A nanobody against an antibiotic biosynthesis monooxygenase

The starting design is a 113-residue nanobody (VHH) that sits against a mostly helical surface of an antibiotic biosynthesis monooxygenase from Ktedonobacteria. The structures and binding outcomes described here all come from computation, and none has been measured.

Target sequence: MATHVLIFGRLHRLEDKAAFEAAFEQVSCTVVNNVEGILRDELIQDSSDPYAYIMLSEWQDKDAWATWQQAPIHEAQVGGMQKYWKGQGVKIFTTAFCVEPGTNKEQYRTI

Starting design: DVQLVESGGGLVQPGGSLRLSCAASESIIKNYIMAWYRQGPGEQRELVAVILTDGNAGYADSVKGRFTISRDNAKNMVYLLMSNLRPEDTAVYYCNRFNRGPWGQGTQVTVSS

Modelled complex:
Amino acid sequence: MATHVLIFGRLHRLEDKAAFEAAFEQVSCTVVNNVEGILRDELIQDSSDPYAYIMLSEWQDKDAWATWQQAPIHEAQVGGMQKYWKGQGVKIFTTAFCVEPGTNKEQYRTI
Amino acid sequence: DVQLVESGGGLVQPGGSLRLSCAASESIIKNYIMAWYRQGPGEQRELVAVILTDGNAGYADSVKGRFTISRDNAKNMVYLLMSNLRPEDTAVYYCNRFNRGPWGQGTQVTVSS
């Protein structure tokens, strides 16, 4: 089952938004094309709080994410991000159930 | 295509220092995440250090605090400053774009006790 990692944090200053997002993009685009076990990587911003961001990543399993955490390029990303934002916590989840359009459609049909 | 030439290796005693250089054939190196790798006798090539385009760097645990990767984008150069060298640092060192081939000849570093 996929592992989902949410890393919470806040920008130090709003004027750093573009530089912060560019720093994430550079590493994330490299990671998603070259690191084994990553399925998706997103940087999302709170709709009501422009300082608040979550780095949301999805991994094949927890071991893939743990390997990434020890990688030198992860260290470089963290170092590059610290000047723009402050991390506030990490939450790790495993997919319990996934529903997509079409999942059990016949069982739950309505007329 | 980009040609990468490593230099600066040699024989050094434990505790010694060396600075490796990586020269690129084209001026576009500034746009890439760059890395140093090494391969010891009978071992697989391993990542040693990586540097983002903005200069932020990351290191393998075995070299943290002893090695420093840097870049000079104006000169199309990447460097690896190695301090407090140990026998286990003996390897052929390669410079490349992160997770990319092809590989150059490398530069031999030998740390003999």
């Amino acid at each position: 089952m996929a592992t989902h990692v949410l890393i919470f944090g806040r920008l130090h200053r709003l004027e750093d938004k573009a530089a912060f997002e560019a720093a994430f993009e550079q590493v994330s685009c490299t990671v998603v094309n070259n690191v084994e076990g990553i399925l998706r990587d997103e940087l999302i911003q709170d709709s009501s709080d422009p300082y608040a961001y979550i780095m949301l990543s999805e991994w094949q399993d927890k071991d893939a994410w743990a390997t990434w955490q020890q990688a030198p390029i992860h260290e470089a990303q963290v170092g590059g991000m610290q000047k723009y934002w402050k991390g506030q916590g990490v939450k790790i989840f495993t997919t319990a159930f996934c529903v997509e359009p079409g999942t059990n459609k016949e069982q739950y049909r309505t007329i | 295509d980009v040609q990468l030439v490593e230099s600066g290796g040699g024989l050094v005693q434990p505790g010694g220092s060396l600075r490796l250089s990586c020269a690129a054939s084209e001026s576009i190196i500034k746009n890439y995440i760059m890395a140093w790798y090494r391969q010891g006798p009978g071992e697989q090539r391993e990542l040693v250090a990586v540097i983002l385009t903005d200069g932020n760097a990351g290191y393998a645990d075995s070299v943290k605090g002893r090695f420093t990767i840097s870049r000079d984008n104006a000169k199309n150069m990447v460097y690896l400053l190695m301090s407090n060298l140990r026998p286990e640092d003996t390897a052929v060192y390669y410079c490349n774009r992160f997770n990319r081939g092809p590989w150059g000849q490398g530069t031999q570093v030998t740390v003999s006790s």

Residues are numbered sequentially along each chain, without an antibody numbering scheme. The binder's I33, in CDR1, rests against the target's Q26, T30 and I73. Framework residue L47 meets the target's P72, and V50, in CDR2, covers P72 and I73. Further along CDR2, L52 lies against the target's V27 and A76, T53 hydrogen-bonds to Q26, and N56 lies over G79 and G80. The target's E75 is held by a backbone hydrogen bond from the binder's Y59 and a salt bridge from framework residue K64. In CDR3, F98 leans on the target's T30 and I73, and N99 on its loop residue N34. Each design below is made from the running best and compared with it.

Design 1. Two CDR2 mutations, T to R at position 53 and G to K at position 58, signal a large predicted loss of affinity. No reliable bound pose emerges. The binder's T53 had been hydrogen-bonded to the target's Q26, while G58 only grazed P72, E75 and A76. Long, positively charged side chains may not fit at one or both sites, but the pair cannot show which. The starting design remains the running best.

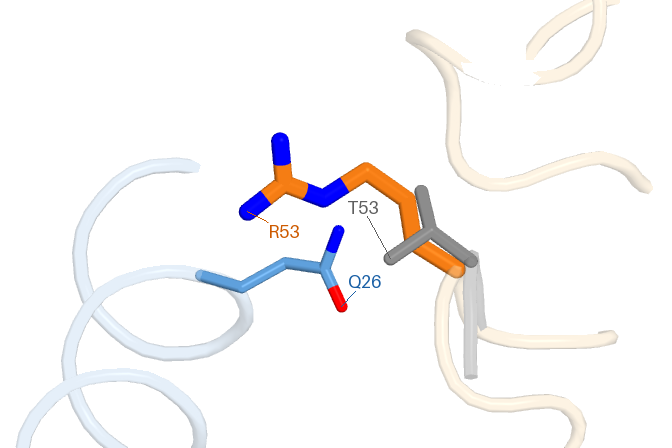
T to R at position 53, laid onto the earlier design's pose near the target's Q26, with the old side chain gray, the new one orange and target residues blue. The close-ups each come from a single predicted structure, whose polar contacts are dashed; the description keeps to bonds found in a majority of the models.

Design 2. With K to S at position 30 and N to V at position 56, affinity is estimated to be lower than that of the running best. The binder's position 30, in CDR1, has no lasting contact with the target in either form. V56 keeps the contacts with the target's G79 and G80 and adds A76. Valine cannot hydrogen-bond through its side chain, a possible drawback beside the exposed backbone of glycines, though the other mutation may share the cost. Neither is kept.

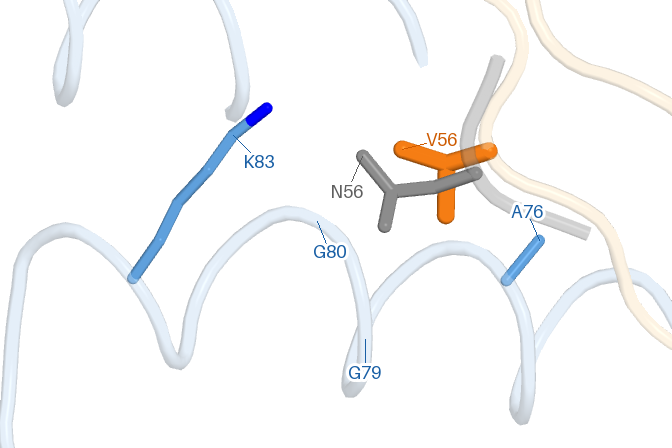
N to V at position 56, with the target's A76, G79, G80 and K83.

Design 3. When it carries R to P at position 100, in CDR3, the binder is expected to outbind the running best. Neither residue makes steady contact with the target, so the contacts do not explain the gain. Proline restricts the backbone and may steady the loop that presents F98 and N99; removing a positive charge could also matter. This design becomes the running best.

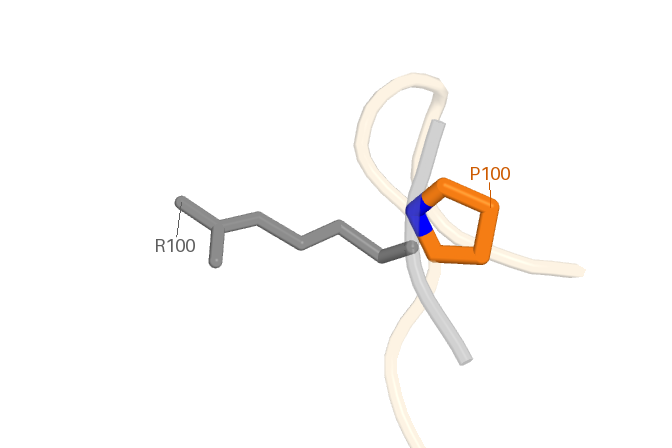
R to P at position 100, with no target residue close enough to be drawn.

Design 4. For L to R at position 52, in CDR2, predicted affinity is far lower than that of the running best. The leucine had fitted against the target's V27 and A76, and with arginine no dependable pose is found. Those small nonpolar side chains offer nothing to compensate a buried charge, and arginine's length probably adds crowding. L52 stays.

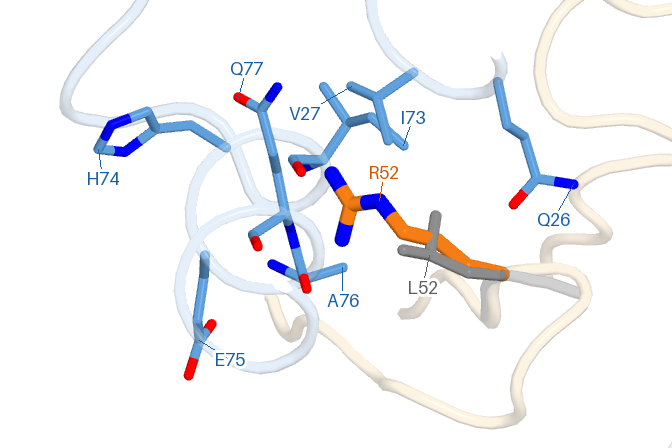
L to R at position 52, laid onto the earlier design's pose, with the target's Q26, V27 and I73 through Q77.

Design 5. The upshot of V to Y at position 50 and G to F at position 58 is much weaker modelled binding. The complex has no convincing pose. The binder's V50 had sat on the target's P72 and I73, with G58 lying lightly against the same helical stretch. Aromatic rings often suit nonpolar surfaces, but here they probably need more room than this close approach leaves. Either could be responsible, and both are dropped.

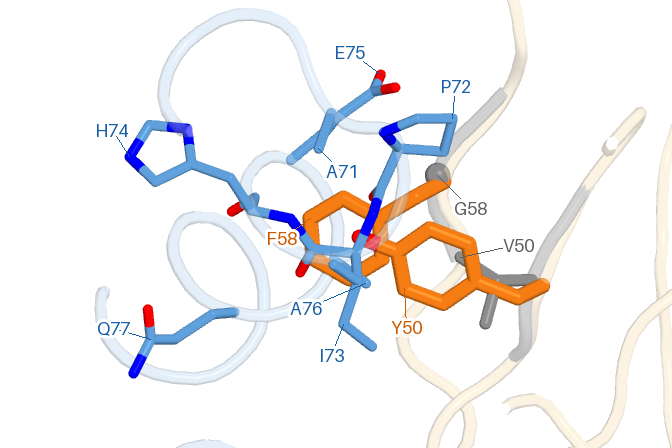
V to Y at position 50 and G to F at position 58, laid onto the earlier design's pose, with the target's A71 through Q77.

Design 6. Combining K to S at position 30 with D to N at position 54 points to a loss of predicted affinity. The binder's S30 again finds no steady partner. In CDR2, D54 had brushed the target's G80, whereas N54 brushes Q26, and neighbouring T53 loses a backbone hydrogen bond that it makes to Q26 in the running best. That lost bond or the lost negative charge may matter, although S30 has now appeared in two weaker designs and cannot be cleared. The running best is unchanged.

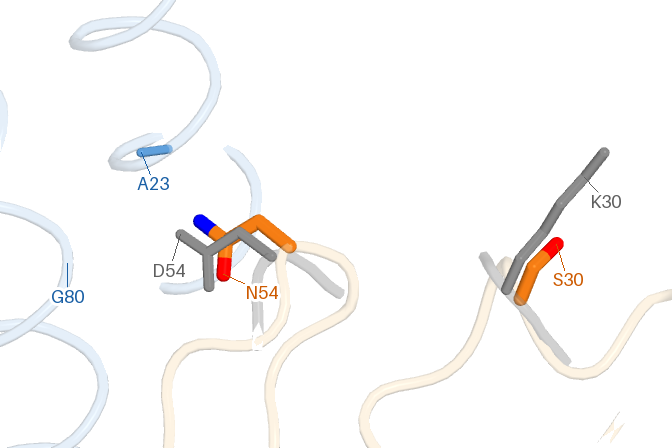
D to N at position 54 and K to S at position 30, with the target's A23 and G80.

Design 7. The variant with G to R at position 58 and F to I at position 98 is estimated to bind far more weakly than the running best. It yields no trustworthy pose. Isoleucine removes the ring that lay on the target's T30 and I73, while arginine adds bulk beside P72, E75 and A76. Position 58 is a recurring suspect, although it has so far changed only in company. Neither mutation goes forward.

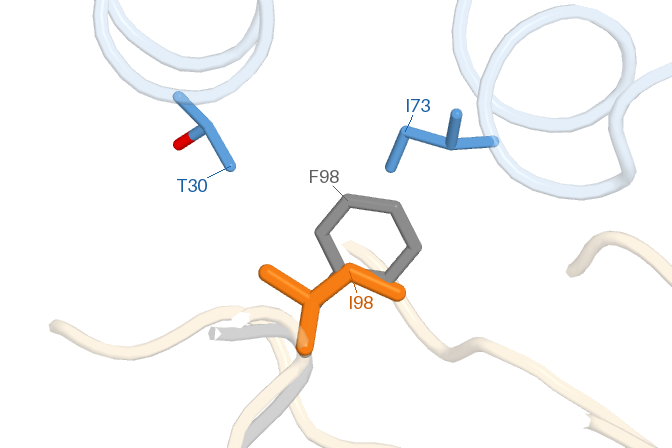
F to I at position 98, laid onto the earlier design's pose, with the target's T30 and I73.

Design 8. With N to V at position 56 and P to A at position 100 included, the binder is predicted to underperform the running best. V56 once more reaches the target's A76 as well as G79 and G80, and A100, like the proline, makes no lasting contact. The loss could come from valine's nonpolar character, from a more flexible CDR3, or from both. Broader contact at position 56 has again come without a net gain, and the binder keeps N56 and P100.

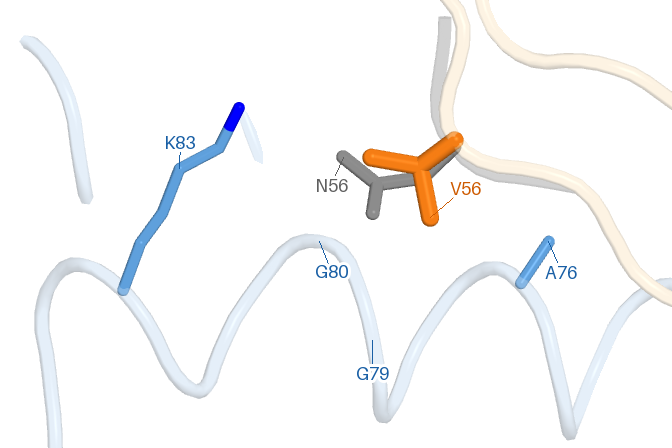
N to V at position 56, with the target's A76, G79, G80 and K83.

Design 9. For A to L at position 57, in CDR2, computed affinity is lower than that of the running best. Leucine only skims the target's E75 and A76, just as alanine did. Elsewhere, the binder's N56 gains a hydrogen bond to the backbone of G80 and F98 reaches N34, but N99 loses the hydrogen bond it makes to N34 in the running best. The extra bulk seems to shift the interface without finding a place of its own. A57 is retained.

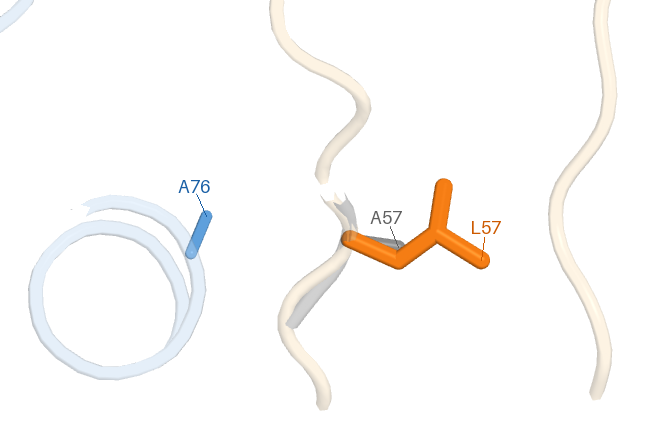
A to L at position 57, with the target's A76.

Design 10. The result of L to I at position 52 and F to L at position 98 is weaker predicted binding. The binder's I52 keeps the target's A76 but no longer reaches V27, while L98 still meets T30 and I73. The backbone hydrogen bond from T53 to Q26 disappears, as does the bond from N99 to N34. Both mutations preserve nonpolar character, which suggests that shape also counts at one or both positions. They are set aside.

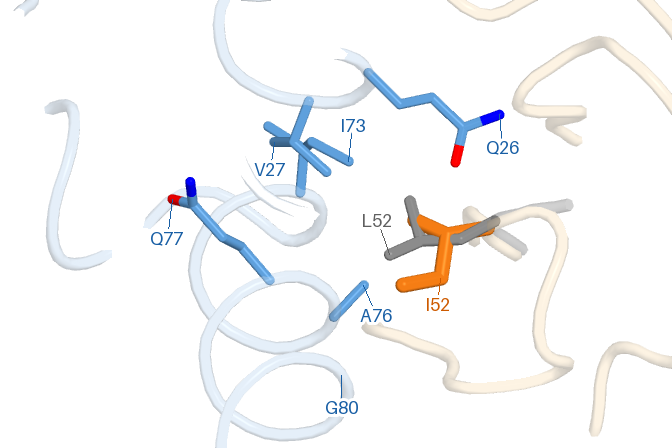
L to I at position 52, with the target's Q26, V27, I73, A76, Q77 and G80.

Design 11. Two CDR3 mutations, F to Y at position 98 and N to G at position 99, signal little change in predicted affinity. Y98 keeps the target's T30 and I73 and extends to N34. G99 gives up the asparagine's hydrogen bond to N34 and hardly reaches that residue. A gain from the tyrosine may offset a loss from the glycine, or both may matter little. The running best stands.

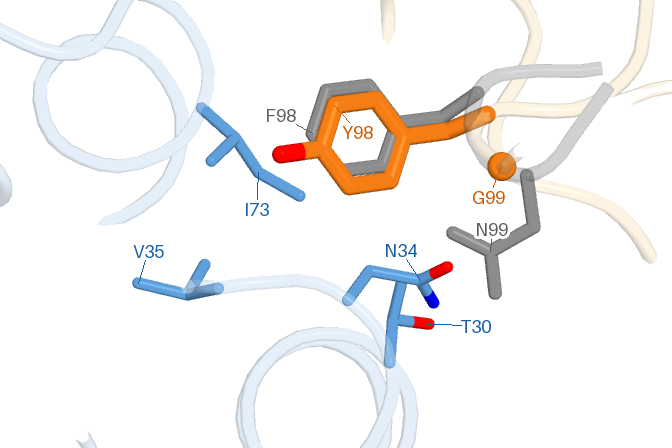
F to Y at position 98 and N to G at position 99, with the target's T30, N34, V35 and I73.

Design 12. With Y to K at position 59 and F to N at position 98, affinity is estimated to be far below that of the running best. No credible pose remains. The binder's Y59 had bonded to the target's E75 through its backbone, which lysine could in principle also do, though the tyrosine ring may help hold that backbone in place. Asparagine is a small, polar substitute for the ring that covered T30 and I73. Either mutation could account for the loss, and both are discarded.

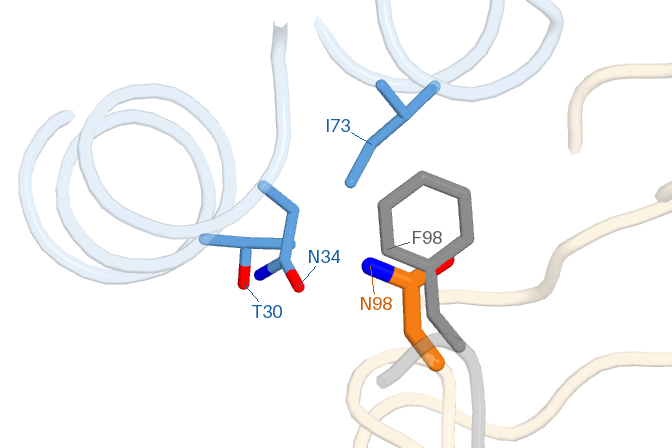
F to N at position 98, with the target's T30, N34 and I73.

Design 13. Given D to E at position 54 and F to Y at position 98, the binder is expected to outbind the running best. The longer E54 lightly touches the target's Q26 and K83 as well as G80, bringing its negative charge toward the lysine. Y98 preserves the ring contact with T30 and I73. Beside it, the binder's N99 gains a hydrogen bond to the backbone of the target's T30 while losing its close packing against N34. The credit cannot be divided, and both mutations enter the new running best.

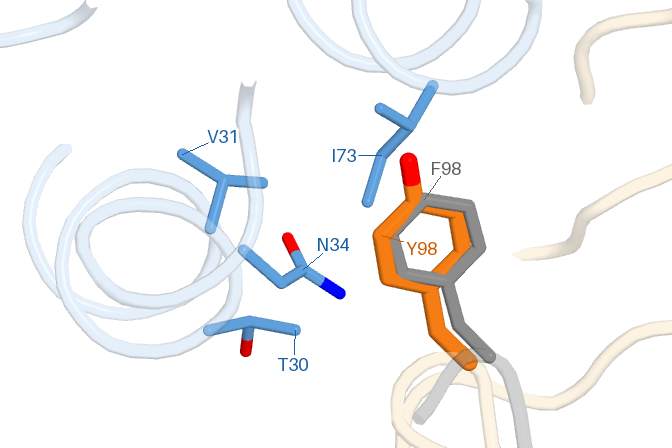
F to Y at position 98, with the target's T30, V31, N34 and I73.

Design 14. For Y to N at position 32 and N to S at position 56, predicted affinity is higher than that of the running best. The binder's position 32, in CDR1, has no steady target contact before or after. N56 had simply rested on the target's G80, whereas S56 hydrogen-bonds to its backbone. A short hydroxyl side chain plausibly suits the accessible backbone of a glycine, although an indirect effect of N32 cannot be excluded. Both mutations are carried forward.

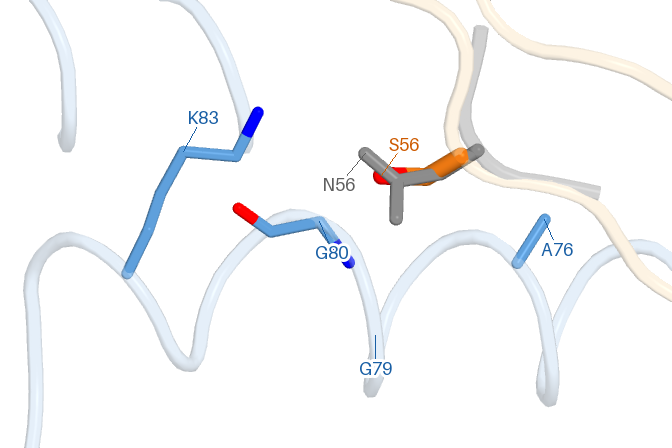
N to S at position 56, with the target's A76, G79, G80 and K83.

Design 15. The net effect of Y to W at position 59 and Y to F at position 98 is weaker modelled binding. The binder's W59 keeps the backbone hydrogen bond to the target's E75 and also presses against that residue. F98 holds T30 and I73 and adds N34. The contacts, if anything broader, do not explain the loss. A preference for tyrosine at position 98 would fit designs 11 and 13, but the tryptophan could equally be the cause. Both tyrosines stay.

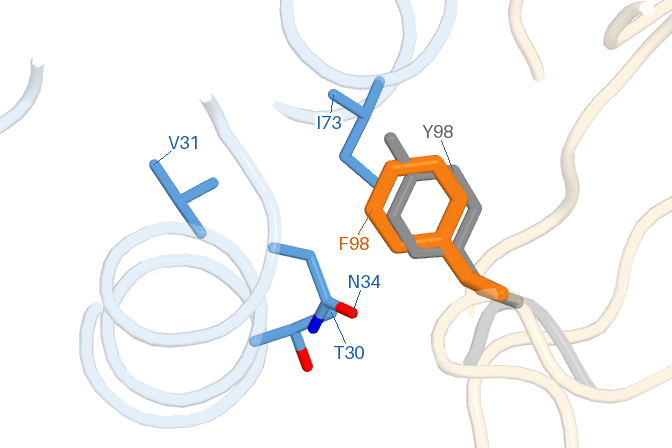
Y to F at position 98, with the target's T30, V31, N34 and I73.

Design 16. G to K at position 58 points to a large loss of predicted affinity. The glycine's light contact with the target's P72, E75 and A76 gives way to no reliable pose, despite the opposite charge on E75. Because this mutation stands alone, it shows that lysine here is enough to disrupt the modelled complex. Lack of room would also explain the results with phenylalanine and arginine, so the losses in designs 1, 5 and 7 say little about their other mutations. G58 remains.

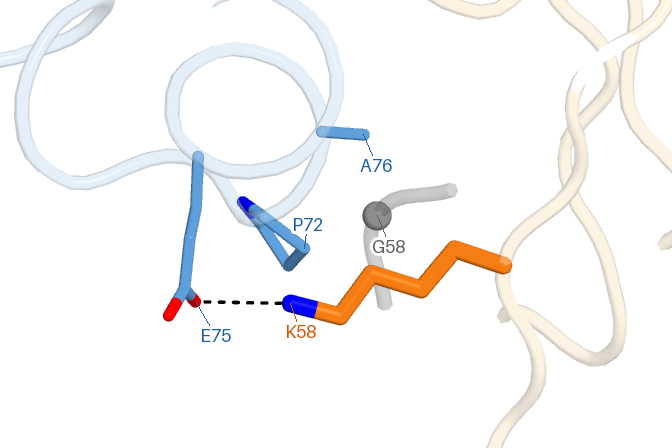
G to K at position 58, with the target's P72, E75 and A76.

The overall best is design 14, which is predicted to bind far better than the starting design, with moderate confidence in its modelled interface. It carries Y to N at position 32, D to E at position 54, N to S at position 56, F to Y at position 98 and R to P at position 100. In its final model, the binder's E54 forms a salt bridge with the target's K83, and N99 hydrogen-bonds to both N34 and the backbone of T30.

Final design: DVQLVESGGGLVQPGGSLRLSCAASESIIKNNIMAWYRQGPGEQRELVAVILTEGSAGYADSVKGRFTISRDNAKNMVYLLMSNLRPEDTAVYYCNRYNPGPWGQGTQVTVSS

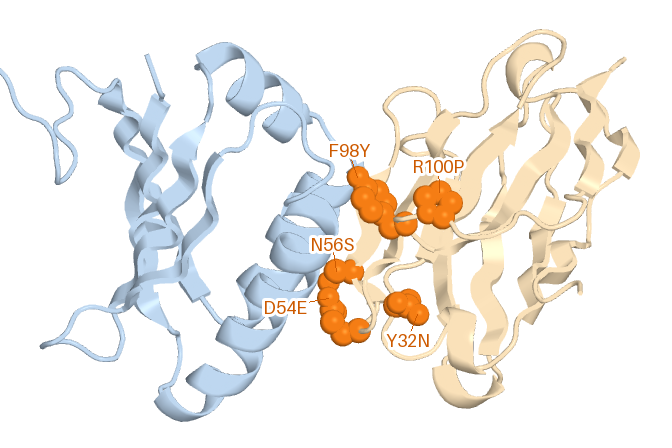
The whole final complex, with the target pale blue, the binder pale orange and the side chains that differ from the start shown as orange spheres.

Against this target, the predictions favor a closely fitted nonpolar centre. The binder's I33, L47, V50 and L52 together cover the target's V27, T30, P72, I73 and A76, with leucine the preferred residue of those tried at position 52. An aromatic ring at position 98, tyrosine in the best design, completes the cover over T30 and I73.

Around that centre, the predictions favor polar partners on the binder: T53 for the target's Q26, an acid at position 54 for K83, a small hydroxyl at position 56 for the backbone of G80, the Y59 backbone and K64 for E75, and N99 for T30 and N34. They also favor proline at position 100, although it makes no steady contact. Several of these preferences rest on paired mutations, and I33, L47 and K64 are never varied.

The clearest things to avoid are arginine at position 52 and a large side chain in place of G58. Leucine at position 57 is also disfavored, as, less certainly, are valine at position 56 and nonaromatic residues at position 98. A residue that makes little contact may be one with no room to grow, and added contact alone does not bring stronger predicted binding.